The target was a bacterial GIY-YIG domain-containing protein.

Target sequence: MWHVYILKTKNGKLYTGITKDLTRRMRQHNSGNGGRFTRAFGFKKLLYSEIQPTRSHALKRESQIKTWPRNKKLTLVSKSPHPRKNS

Starting nanobody, numbered sequentially along its chain: QVQLQESGGGLVQAGGSLRLSCAASGFTVSTYLMGWYRQAPGKEREFVAAIFVDDATQYADSVKGRFTISRDNAKNTVYLQMNSLKPEDTAVYYCAAGRTRYPDGELYWGQGTQVTVSS

Here is the predicted structure of the unmutated complex.
């Protein structure tokens, strides 16, 4: 399974990416090994994720989300409940 | 608890139509990624359709133009309208739900409903 995700940097910027392993990718971002963007601005937290059936679907969805203004990305985030053990 | 219950499967002639339903409990379908997968005997489970929290949809190439996923938030239910059915569509169809934000990377699954398309 592929994932499309949105993360927040320490200075408040939003970054959109894809991965096959969301846990490992967040670890990479948190340790400064996730790429230029989060190395430069610091990883703060994951805001949103969704499962995608293929890499091709994930790439198309990533490209779509990257074109959105900040407020539209935050609207998507707000429609997603906070993670809970009991849901 | 997240629970998903499929219904609407059955035996249908090629060219016919069926509508599958997936009733959800323990969560609100509008806040999850919802989808349909299918598994034919001896094959791996494969993606059919998905509807996202922003109402965008995706389909497998093999079903585009024939199948439609939709959501009724008032009934907390997701549908798969299947038209122009082919014998190759014969499978157990599973409703799937994916958490968004902070996911464990897994889908929750229903028990499945059998669809059999005779030639």
């Amino acid at each position: 399974m592929w994932h499309v995700y949105i993360l927040k940097t320490k200075n408040g910027k939003l970054y959109t990416g894809i991965t096959k392993d969301l846990t490992r990718r967040m670890r990479q971002h948190n340790s400064g090994n996730g790429g230029r963007f989060t190395r430069a601005f610091g990883f703060k937290k994951l805001l949103y994720s969704e499962i995608q059936p293929t890499r091709s679907h994930a790439l198309k969805r990533e490209s779509q989300i990257k074109t959105w203004p900040r407020n539209k990305k935050l609207t998507l985030v707000s429609k997603s409940p906070h993670p809970r053990k009991n849901s | 608890q997240v629970q998903l219950q499929e219904s609407g499967g059955g035996l249908v002639q090629a060219g016919g139509s069926l509508r599958l339903s997936c009733a959800a409990s323990g969560f609100t379908v509008s806040t999850y990624l919802m989808g349909w997968y299918r598994q034919a005997p001896g094959k791996e489970r494969e993606f059919v359709a998905a509807i996202f929290v922003d109402d965008a949809t995706q389909y497998a190439d093999s079903v585009k133009g024939r199948f439609t996923i939709s959501r009724d938030n008032a009934k907390n239910t997701v549908y798969l309208q299947m038209n122009s059915l082919k014998p190759e569509d014969t499978a157990v169809y599973y409703c799937a739900a994916g958490r968004t934000r902070y996911p464990d990377g897994e889908l929750y699954w229903g028990q499945g409903t059998q669809v059999t398309v005779s030639s």

All structures and outcomes described here were computed, and none was measured experimentally.

## Candidate 1: T100Y

Under T100Y, predicted affinity for the target fell sharply. Thr100, in the binder's CDR3, had rested against target Tyr48 and hydrogen-bonded to Ser80. With tyrosine, no reliable binding arrangement emerged, suggesting that a site suited to a short hydroxyl-bearing side chain could not accommodate the ring. The starting design remained the baseline.

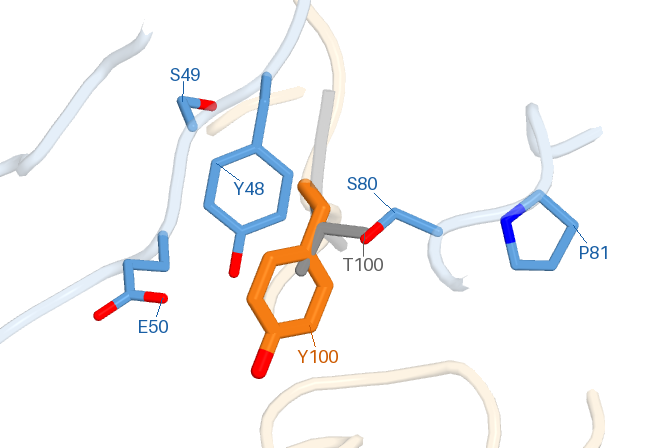
T100Y, with the old side chain in gray, the new one in orange and target residues, including Tyr48 and Ser80, in blue. These views use one predicted model apiece and draw its polar contacts as dashes; the text counts only contacts that most of the models share.

## Candidate 2: V53Y

With V53Y made, the binder was expected to bind far worse. Val53 in CDR2 had formed a compact hydrophobic contact with target Leu76. The variant could not be placed on the target with confidence, perhaps because tyrosine needed more room than valine had occupied.

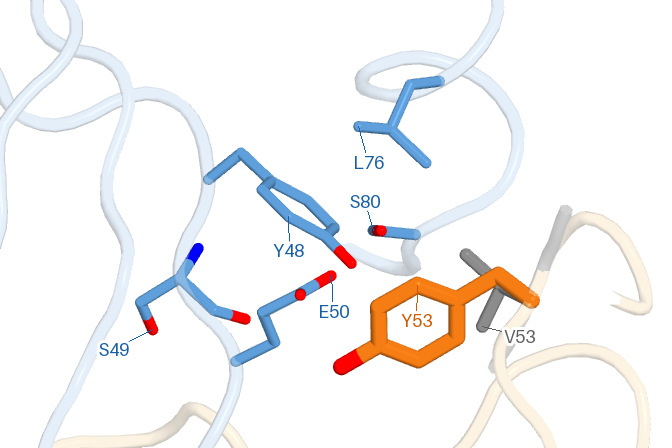
V53Y laid onto the earlier design's pose, near target Tyr48, Glu50, Leu76 and Ser80.

## Candidate 3: L107F

For modelled binding, L107F was very harmful. Leu107 in CDR3 had nestled against target Met1 and Ile51, and the complex became uncertain once it was replaced. Phenylalanine is also hydrophobic, so the difficulty probably lay in its larger, flatter shape.

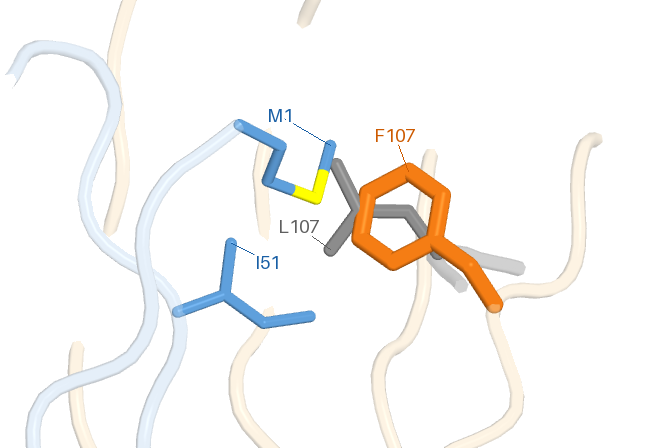
L107F beside target Met1 and Ile51.

## Candidate 4: G105D+L107F

The takeaway for G105D+L107F was that predicted binding deteriorated severely. Gly105 in CDR3 had only grazed target His3 and Ile51, and the double variant again lacked a dependable pose. Aspartate did not rescue the phenylalanine, but its own effect could not be judged, because L107F alone had been so costly.

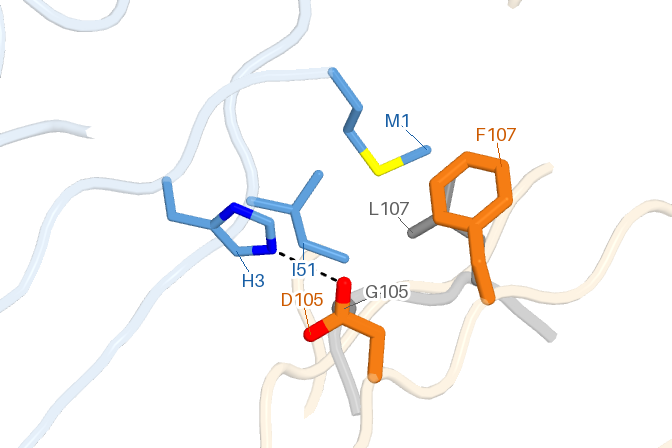
G105D+L107F with target Met1, His3 and Ile51.

## Candidate 5: T100P

The T100P variant was predicted to bind much more weakly than the baseline, and it yielded no convincing complex. Proline lacks the hydroxyl that threonine could offer target Ser80, and it also constrains the backbone. Together with T100Y, this suggested that the position depended on threonine's combination of small size and hydrogen bonding.

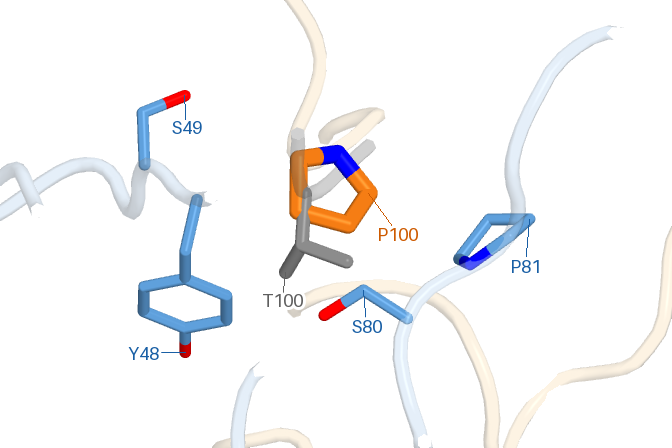
T100P near target Tyr48, Ser49, Ser80 and Pro81.

## Candidate 6: F52L

The computed verdict on F52L was greatly improved binding. Phe52 in CDR2 had leaned on target Glu50 and Gln52, whereas leucine lay against Arg61, the salt-bridge partner of binder Asp54. The smaller, branched side chain may have let CDR2 settle more comfortably, since arginine's long carbon stem can accept nonpolar packing. This candidate became the baseline.

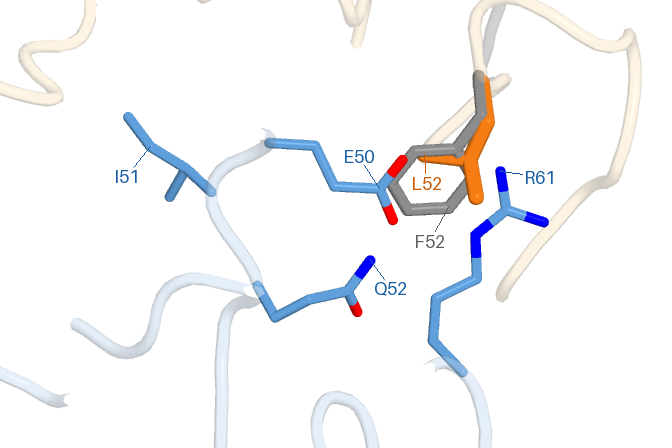
F52L among target Glu50, Ile51, Gln52 and Arg61.

## Candidate 7: L33F

Under L33F, predicted affinity rose. In the baseline, Leu33 of CDR1 scarcely reached target Glu50 and Ile51. Phenylalanine made a fuller contact with Ile51, and binder Thr100 gained one with target Glu50. The ring plausibly filled a gap over the hydrophobic isoleucine, and the edit was carried forward.

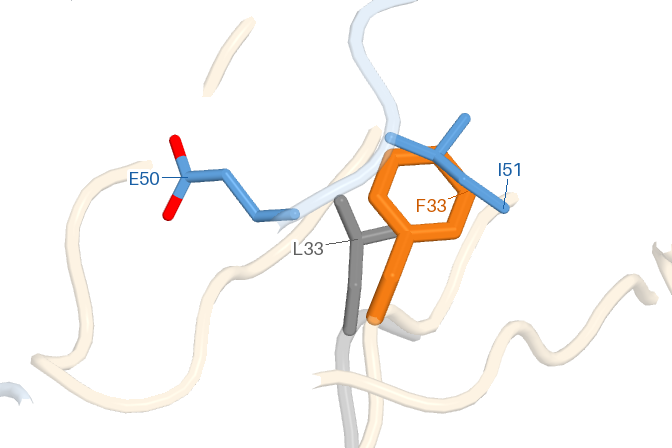
L33F beside target Glu50 and Ile51.

## Candidate 8: Q58L+R101Y

With Q58L+R101Y made, the binder was expected to bind about equally well. In CDR2, Leu58 gave up glutamine's hydrogen bond to target Gln52, kept the contact with His57 and added one with Pro53.

In CDR3, Arg101 had hydrogen-bonded to target His82 and the backbones of Val77 and Ser80, while its own backbone bonded twice to Ser49. Tyrosine kept one Ser49 bond, formed another to the Leu46 backbone and lay against Leu46, Leu47, His82 and Pro83. Binder Thr100 lost its contact with target Glu50. The edits could have been individually neutral or mutually offsetting, and the baseline stood.

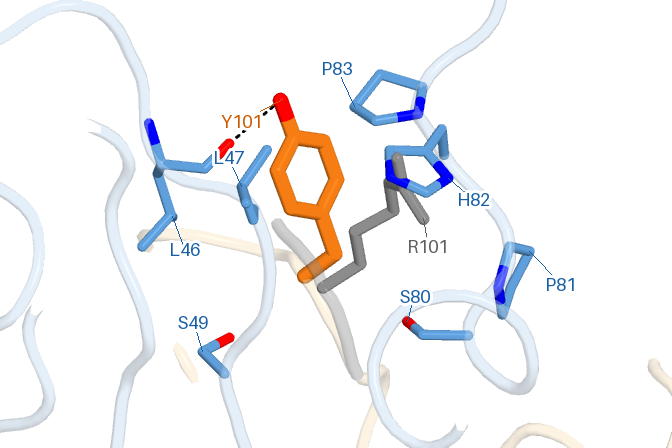
The R101Y edit of this pair, with target Leu46, Leu47, Ser49, His82 and Pro83.

## Candidate 9: R101Y

For predicted binding, R101Y alone was harmful. Tyr101 retained both bonds to target Ser49 and touched Leu46, Leu47, Tyr48 and Pro83, but arginine's other hydrogen bonds disappeared. Binder Thr100 and Pro103 also parted from target Glu50 and Leu22, respectively. Aromatic packing apparently did not repay these losses, and the edit was dropped. Comparison with the preceding candidate implied that Q58L had supplied a compensating gain.

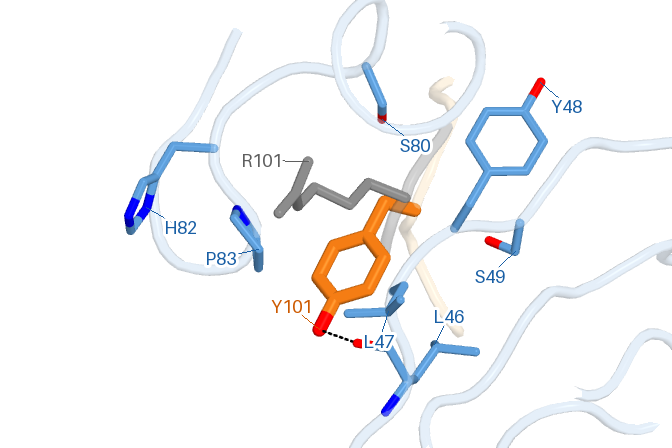
R101Y with target Leu46, Leu47, Tyr48, Ser49 and Pro83.

## Candidate 10: Q58L+E106K

The takeaway for Q58L+E106K was that modelled binding improved. Leu58 again traded the hydrogen bond to target Gln52 for packing across Pro53 and His57, whose rings offer suitable surfaces for a nonpolar side chain. CDR3 residue 106 only brushed target Ile51, whether as glutamate or lysine. Binder Thr100 lost its contact with target Glu50, and Arg101 its bond to target Val77.

Q58L was the likelier contributor, given the two preceding candidates, although an effect of the charge reversal could not be excluded. Both edits entered the baseline.

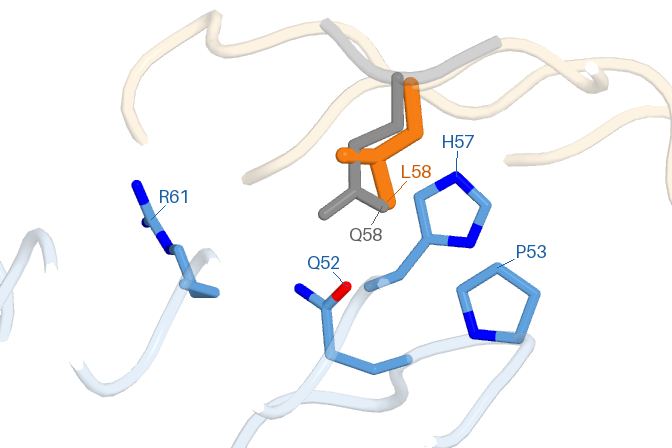
The Q58L edit of this pair, with target Gln52, Pro53 and His57.

## Candidate 11: D54A

The D54A variant was predicted to bind far more weakly than the baseline. Asp54 in CDR2 had formed a salt bridge with target Arg61 and touched Leu76. Alanine removed the carboxylate, and no trustworthy pose remained. The charge pair was therefore probably an anchor for this loop.

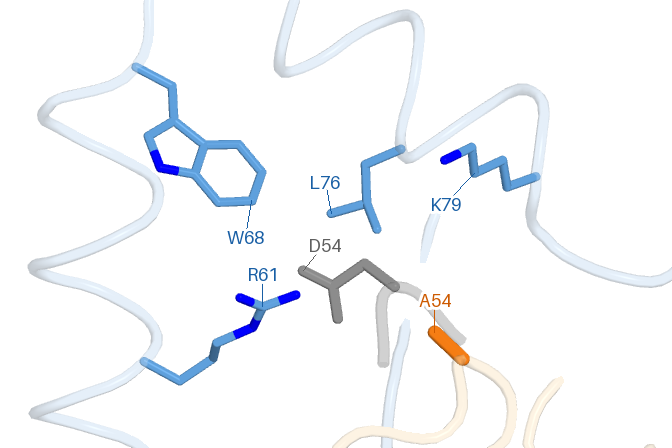
D54A near target Arg61, Trp68, Leu76 and Lys79.

## Candidate 12: F33M

The computed verdict on F33M was reduced binding. Methionine still met target Ile51, while binder Arg101 gained contacts with target Val77 and Ser80, and Pro103 with target Ser49. The contacts thus did not explain the decline. A rigid ring may have covered Ile51 better than either methionine or the earlier leucine, and Phe33 stayed.

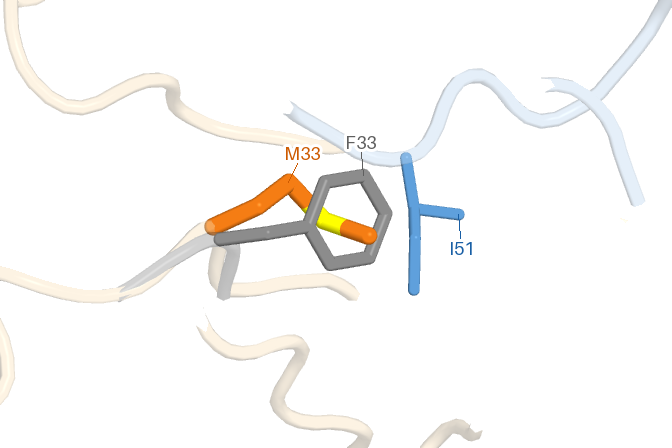
F33M beside target Ile51.

## Candidate 13: L52Q

Under L52Q, predicted affinity held roughly steady. Glutamine left target Arg61, lay against Glu50 and hydrogen-bonded to the backbone of Ile51, while binder Asp54 picked up a contact with target Lys79. A polar attachment to the target's strand seemed a fair exchange for leucine's packing. The baseline kept Leu52.

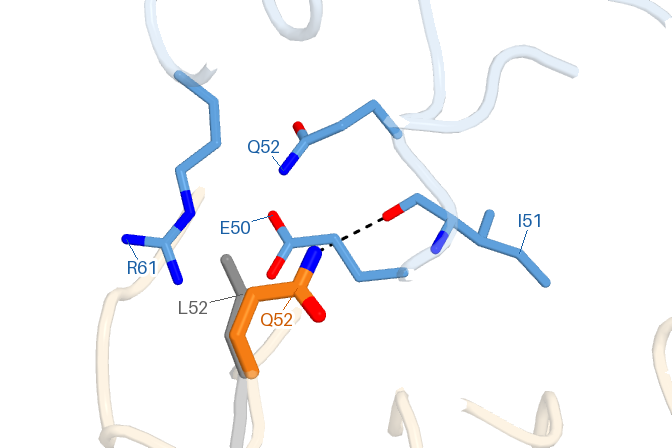
L52Q among target Glu50, Ile51, Gln52 and Arg61.

## Candidate 14: L52M

With L52M made, the binder was expected to bind much worse. Methionine also moved from target Arg61 to Glu50, but without glutamine's hydrogen bond. The binder's framework residue Phe47 lost contact with target His57, although Thr100 gained a backbone bond to target Ser49. Leaving Arg61 with no polar bond from residue 52 in return may have been the cost, as with the original phenylalanine. The edit was not kept.

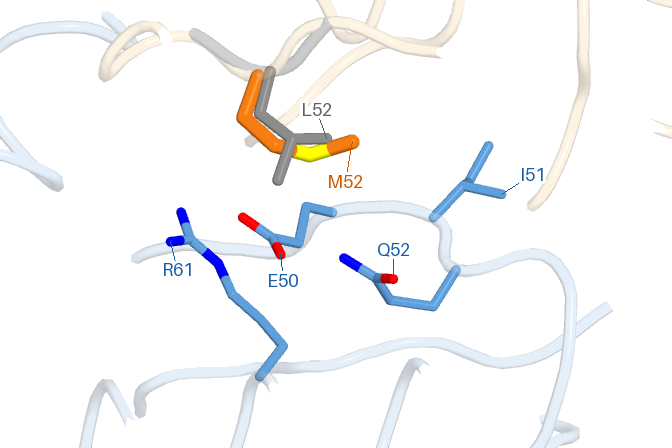
L52M with target Glu50, Ile51, Gln52 and Arg61.

## Candidate 15: L52W+Y59T

For modelled binding, L52W+Y59T was detrimental. Tryptophan spread over target Glu50, Gln52 and Pro53 and hydrogen-bonded to the Ile51 backbone instead of meeting Arg61. In CDR2, Tyr59 had skimmed target His57, whereas threonine made no lasting contact. CDR3 gained contacts with target Thr23, Ser49 and Val77, but binder Phe47 again lost target His57. The bulky indole may have shifted the binder, though neither edit could be blamed alone. The baseline was unchanged.

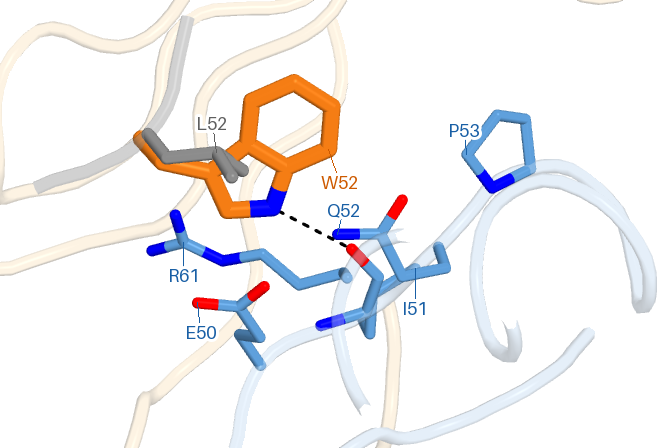
The L52W edit of this pair, with target Glu50, Ile51, Gln52, Pro53 and Arg61.

## Candidate 16: T31E+R101V

The takeaway for T31E+R101V was a steep deterioration in predicted binding. Glu31 in CDR1 rested on target Pro81, as threonine had. Arg101 made only glancing contact with target Ser49 and Pro83 in this baseline, and valine settled against Pro83. Binder Thr100 gained a backbone bond to target Ser49, while Phe47 lost target His57. These modest changes neither explained so large a decline nor singled out one edit, and both were set aside.

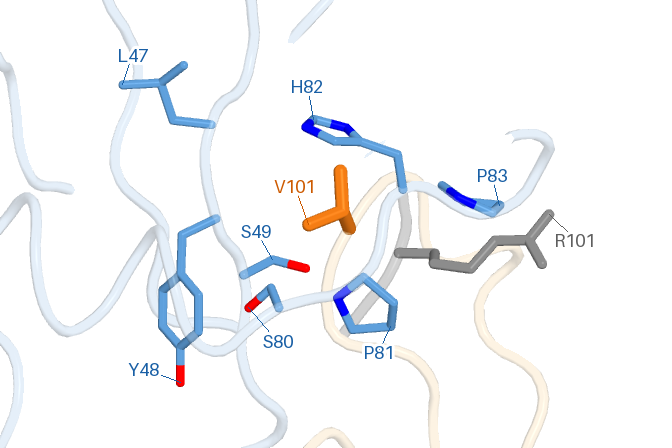
The R101V edit of this pair, with target Ser49, Pro81, His82 and Pro83.

## The resulting design

The best design was candidate 10, which carried L33F+F52L+Q58L+E106K. Its interface was modelled with confidence, and it was predicted to bind far better than the starting nanobody.

Final sequence: QVQLQESGGGLVQAGGSLRLSCAASGFTVSTYFMGWYRQAPGKEREFVAAILVDDATLYADSVKGRFTISRDNAKNTVYLQMNSLKPEDTAVYYCAAGRTRYPDGKLYWGQGTQVTVSS

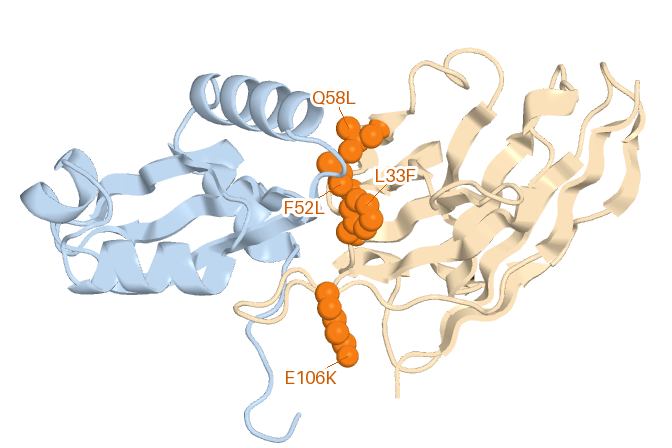
The whole final complex, with the target in pale blue, the binder in pale orange and the side chains that differ from the start as orange spheres.

The predictions favored closely fitted nonpolar side chains around target Ile51 and Pro53. Binder Phe33 and Leu107 covered Ile51, while Phe47 and Leu58 shared Pro53 and His57. They also favored two polar attachments, the salt bridge from Asp54 to target Arg61 and the hydrogen bonds from Thr100 to target Ser80. Binder position 52 did best with leucine against target Arg61 or with glutamine bonded to the Ile51 backbone. Position 53 preferred compact valine to tyrosine, and position 101 preferred arginine to tyrosine.

The predictions disfavored removing the carboxylate at binder position 54, placing tyrosine or proline at 100, and using methionine at 33 or 52. Aromatic bulk had to be judged site by site: phenylalanine improved predicted binding at position 33, where leucine had fallen short of the target, but was much poorer than leucine at 52 and 107.